Designing a nanobody against a GCN5-related N-acetyltransferase

The target, from a Pseudopedobacter GCN5-related N-acetyltransferase, is: MDIQKVNNAAHPFFDEFWQVYNDSFPQEEKRNVLQQTEIFSKPEYSLDIYLEEGALKGFLAYWSFPNFIFIEHLAITKSGQGKGLGNIILSDFINEHDLPIILEIEHPKDETCVRRLRFYERVGFKNNTYRHYQPAFIKGNAPLSLTILSYPNPISEKLYLGFCKLQQEIVMNHEN

The starting nanobody is: EVQLVESGGGLVQAGGSLRLSCVASGIIFDMEYLAWYRQPPGNERDWVATISESITYYADSVKGRFTVSRDNAKNTLYLQMNSLEPEDTATYYCWDFDNNIWGQGTLVTVSS

The site combines a helical stretch of the target (E111, V114, R115, L117, R118, E121) with the H107 to D110 loop, loop residues from N127 to S145, and strand residues T147 and L149. The nanobody, numbered sequentially rather than by an antibody scheme, meets the helix with Y33 in CDR1, S52 and Y57 in CDR2, and W95, F97 and D98 in CDR3. Its Y37, W47 and T50 hold the loop around target P108. All structures and binding effects here are a prediction model's estimates, not measurements.

The first design combines I28T and M31G in CDR1 with E53P in CDR2, for a predicted gain. Positions 28 and 31 make no steady contact before or after, while P53 just grazes target E121. Binder S54 gains hydrogen bonds to target E121 and N127, as binder T56 and D60 lose backbone bonds to N127 and R131. Removing a negative charge near E121 may help, but no mutation can be credited alone. All three are carried forward.

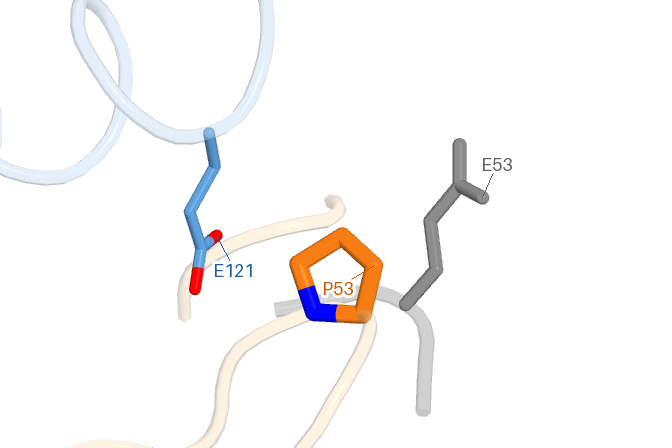
E53P beside target E121, with the old side chain in gray, the new one in orange and the target in blue. Dashes in these pictures mark polar contacts in a single prediction; the discussion ignores those that don't recur across predictions.

Next, F97W in CDR3 brings a large predicted loss against the best design so far. Phenylalanine lies on target E111, V114, R115 and R118. Tryptophan shifts toward K109 and D110, leaving both arginines, and binder Y37 and W95 lose their packing on K109 and E111. The larger ring seems to disturb its neighbors.

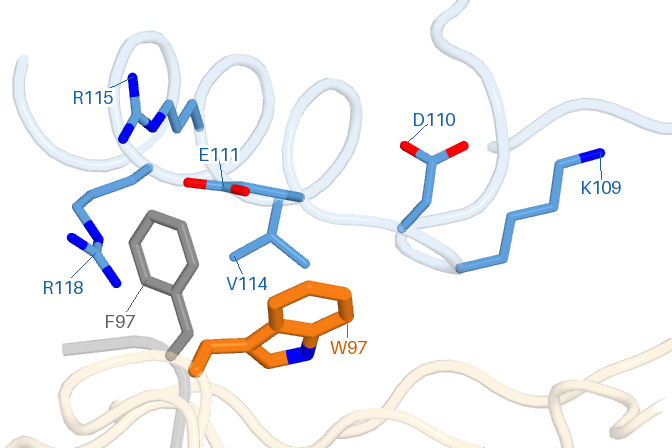
F97W with target K109, D110, E111, V114, R115 and R118.

With T50N in CDR2, the predicted loss is large, and the model cannot place the nanobody reliably. Threonine rests on target P108 and hydrogen bonds to its backbone. Asparagine is also polar, but its longer, flat-ended side chain probably cannot do both jobs in this space.

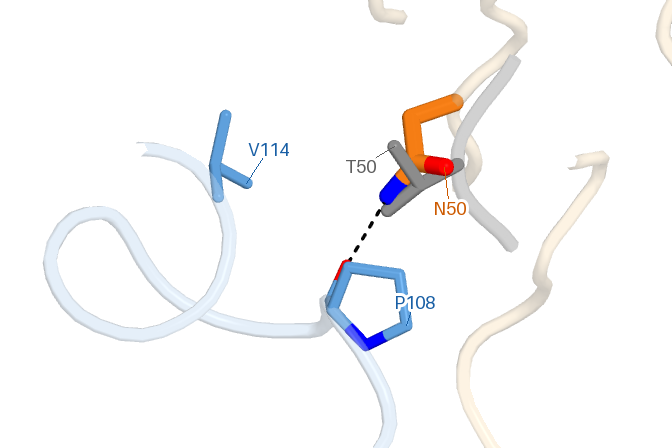
T50N with target P108 and V114.

D98W, in CDR3, gives a large predicted loss and an uncertain binding orientation. Aspartate forms a salt bridge with target R118. Tryptophan removes the charge and adds bulk, and either could be responsible.

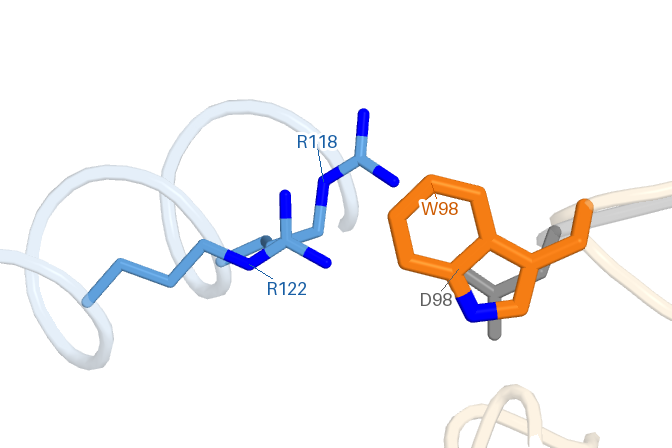
D98W laid onto the earlier design's pose, with target R118 and R122.

Changing CDR2 by S52I yields a predicted loss. Serine hydrogen bonds to target E121, whereas isoleucine only brushes L117, E121 and N127. Binder S54 also loses its bond to E121, and new contacts with target N127, T129 and R131 do not make up the difference. The glutamate appears to suit small hydroxyl partners better than a branched hydrocarbon.

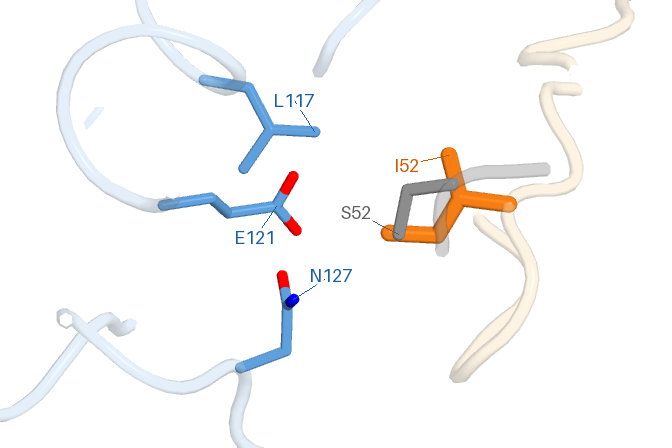
S52I with target L117, E121 and N127.

F97S produces a large predicted loss. Where the ring covered the helix, serine scarcely reaches target E111, V114 and R118, and binder S54 loses its bonds to E121 and N127. Together with the tryptophan result, this suggests a space well matched to phenylalanine.

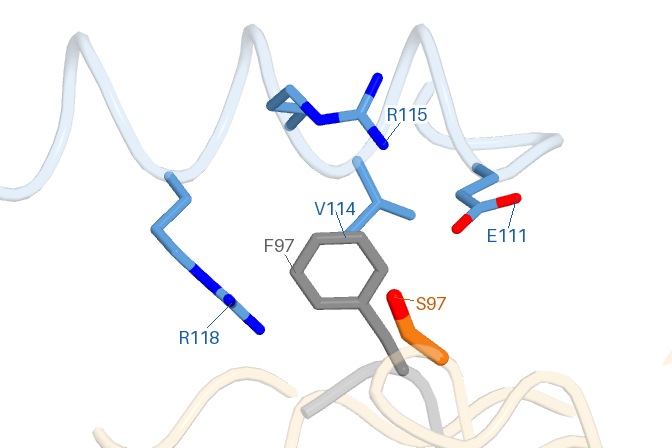
F97S with target E111, V114, R115 and R118.

Combining T50P, Y57S and F97Q leads to a large predicted loss, with no dependable model of the complex. The design gives up the hydroxyl that bonds to target P108, the tyrosine ring lying on P108, L117, N127 and T147, and the phenylalanine on the helix. Their separate costs cannot be told apart.

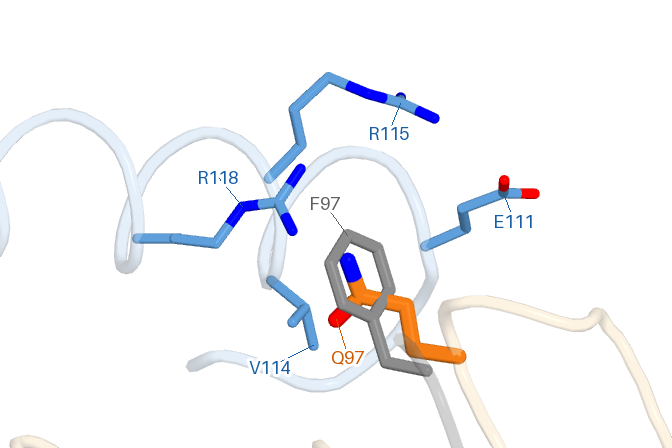
F97Q laid onto the earlier design's pose, with target E111, V114, R115 and R118.

For S52F, Y57Q and D98R together, the predicted loss is large and the placement unresolved. Phenylalanine cannot replace serine's bond to target E121, glutamine lacks tyrosine's broad packing face, and arginine puts a positive charge where aspartate paired with target R118. Any of these could contribute.

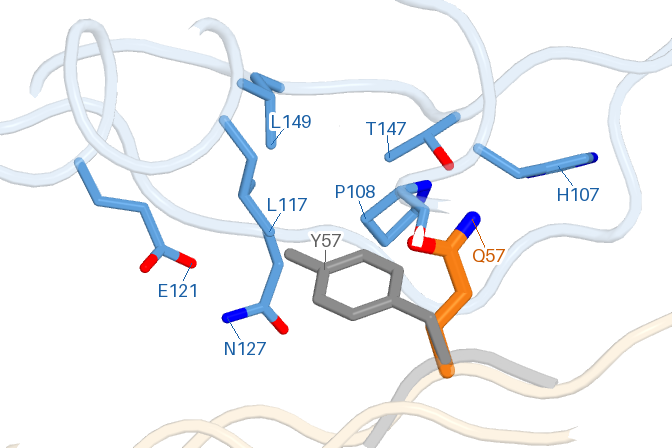
Y57Q laid onto the earlier design's pose, with target H107, P108, L117, E121, N127, T147 and L149.

In CDR1, Y33V causes a large predicted loss. Tyrosine packs against target V114, L117, R118 and E121 and hydrogen bonds to E121; valine retains only V114 and R118. Binder G31 and S54 find new contacts on the helix, but Y37 and W47 lose part of their hold on the P108 loop. The shorter side chain may let the whole nanobody shift.

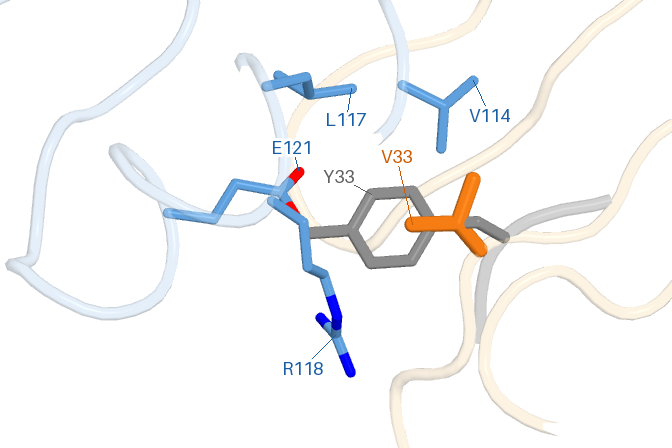
Y33V with target V114, L117, R118 and E121.

F29I, also in CDR1, brings a predicted gain. Neither residue contacts the target steadily, and the only other change is that binder S54 loses its bond to target N127, so the contacts do not explain the result. I29 joins the best design so far.

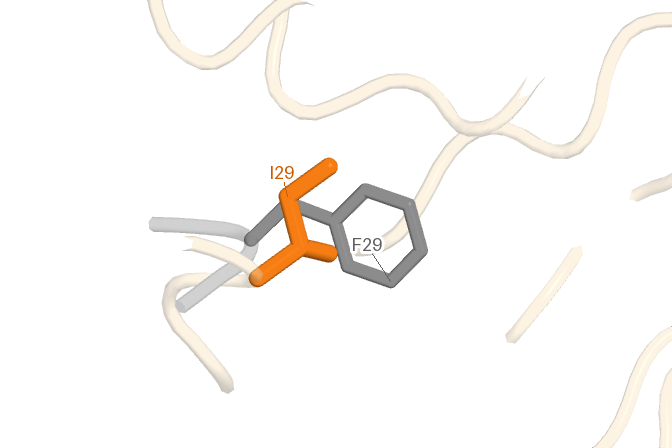
F29I, with no target residue close enough to draw.

The next design carries Y33N, S52I and F97Y and shows a large predicted loss, without a trustworthy binding position. It removes the ring at 33 and the hydroxyl at 52, both partners of target E121, and adds a hydroxyl to the ring on the helix. S52I was already unfavorable alone, so this says little about tyrosine at 97.

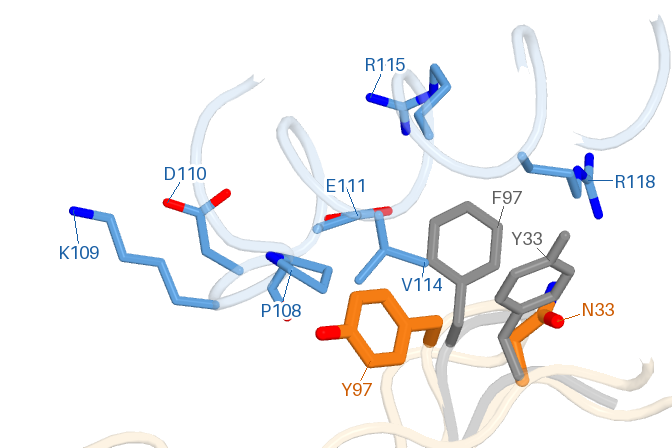
F97Y and Y33N laid onto the earlier design's pose, with target P108, K109, D110, E111, V114, R115 and R118.

A large predicted loss follows Y57L in CDR2. Leucine still packs on target P108, L117, N127 and T147, but cannot make the hydrogen bond that tyrosine forms with E121 in the best design so far. Binder I55 gains packing on E121 without rescuing the design. Hydrophobic contact alone is apparently insufficient here; the hydroxyl, the flat ring or both seem to matter.

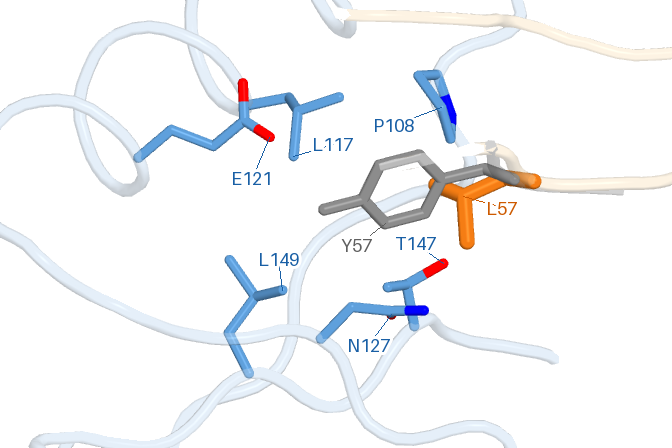
Y57L with target P108, L117, E121, N127, T147 and L149.

With I55G in CDR2, the result is a predicted gain. Isoleucine packs on target N127, while glycine has only a faint contact with E121, and binder T56 recovers its backbone hydrogen bond to N127. Removing the side chain may let the loop settle against the target. G55 is kept.

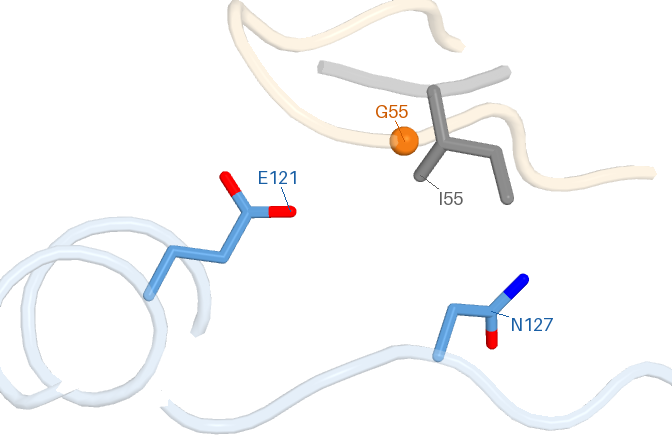
I55G with target E121 and N127.

S52Y incurs a large predicted loss, and the model no longer settles on a complex. Tyrosine has a hydroxyl, as serine does, but carries it much farther from the backbone, probably too far for the same bond to target E121. Every larger residue tried here, alone or in combination, is consistent with a cramped position.

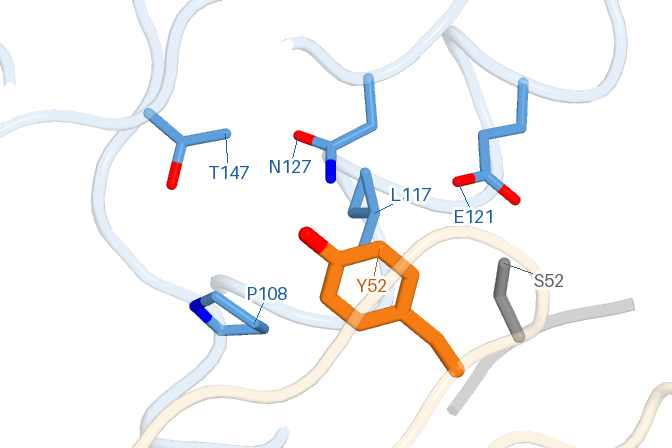
S52Y with target P108, L117, E121, N127 and T147.

Together, Y33D, Y57L and F97W give a large predicted loss and no reliable orientation. Both tyrosines that bond to target E121 are gone, aspartate could repel that glutamate, and the ring on the helix is enlarged. Y57L and F97W were each costly alone, so the share of Y33D is unknown.

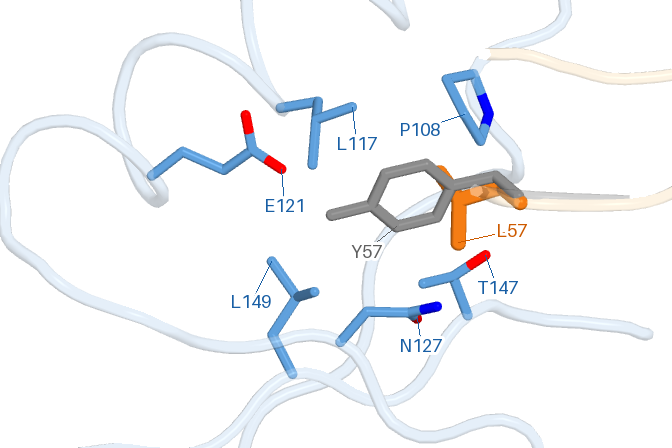
Y57L laid onto the earlier design's pose, with target P108, L117, E121, N127, T147 and L149.

Y33W results in a large predicted loss. Tryptophan covers target V114, L117 and R118 as tyrosine does, and packs on E121, but makes no hydrogen bond to it. Valine also lacked that bond, which suggests that this position needs tyrosine's well-placed hydroxyl as well as packing.

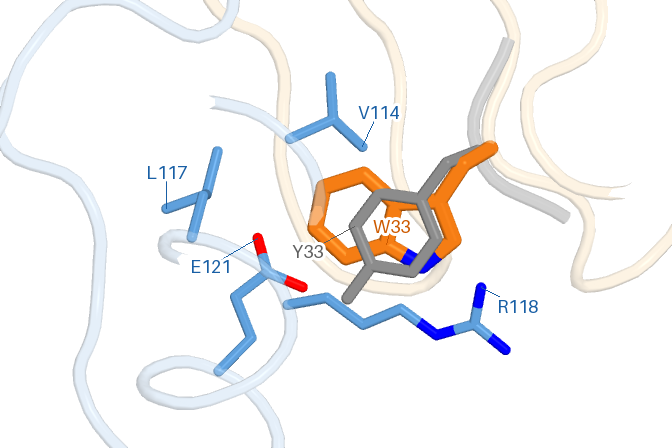
Y33W with target V114, L117, R118 and E121.

The best design overall carries I28T, F29I, M31G, E53P and I55G. It shows a large predicted gain over the start and has a confidently modelled interface.

Its sequence is: EVQLVESGGGLVQAGGSLRLSCVASGITIDGEYLAWYRQPPGNERDWVATISPSGTYYADSVKGRFTVSRDNAKNTLYLQMNSLEPEDTATYYCWDFDNNIWGQGTLVTVSS

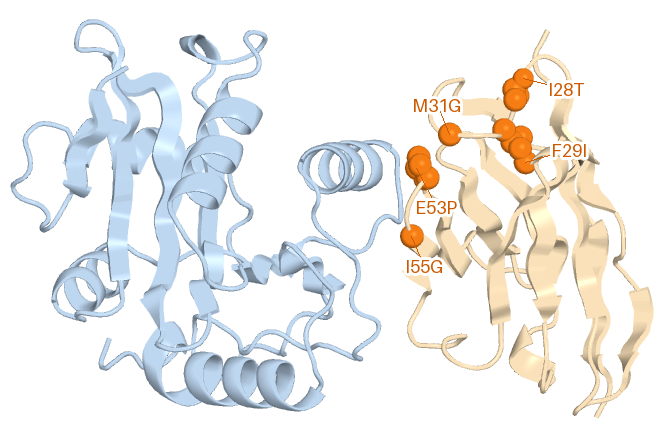
The final complex, with the target in pale blue, the nanobody in pale orange and side chains that differ from the start as orange spheres.

Against this target, the predictions favor surrounding E121 with hydroxyl groups from binder Y33, S52, S54 and Y57. Positions 33 and 57 do best as tyrosine, which combines that bond with packing on the helix and, for Y57, on P108, N127 and T147. Position 52 does best as a small serine. The predictions also favor phenylalanine at 97 across target E111, V114, R115 and R118, aspartate at 98 opposite R118, and threonine at 50 against P108. Binder Y37 and W47 on the P108 loop, W95 on the helix, and D60 and K63 near target R131 complete the modelled interface, though none was varied.

The changes to avoid are those that remove partners of E121, crowd positions 50 or 52, resize the ring at 97 or break the salt bridge to R118. The predicted gains come from CDR1 and CDR2 positions beside the main contacts, including a glycine at 55 that appears to let the binder's backbone reach target N127.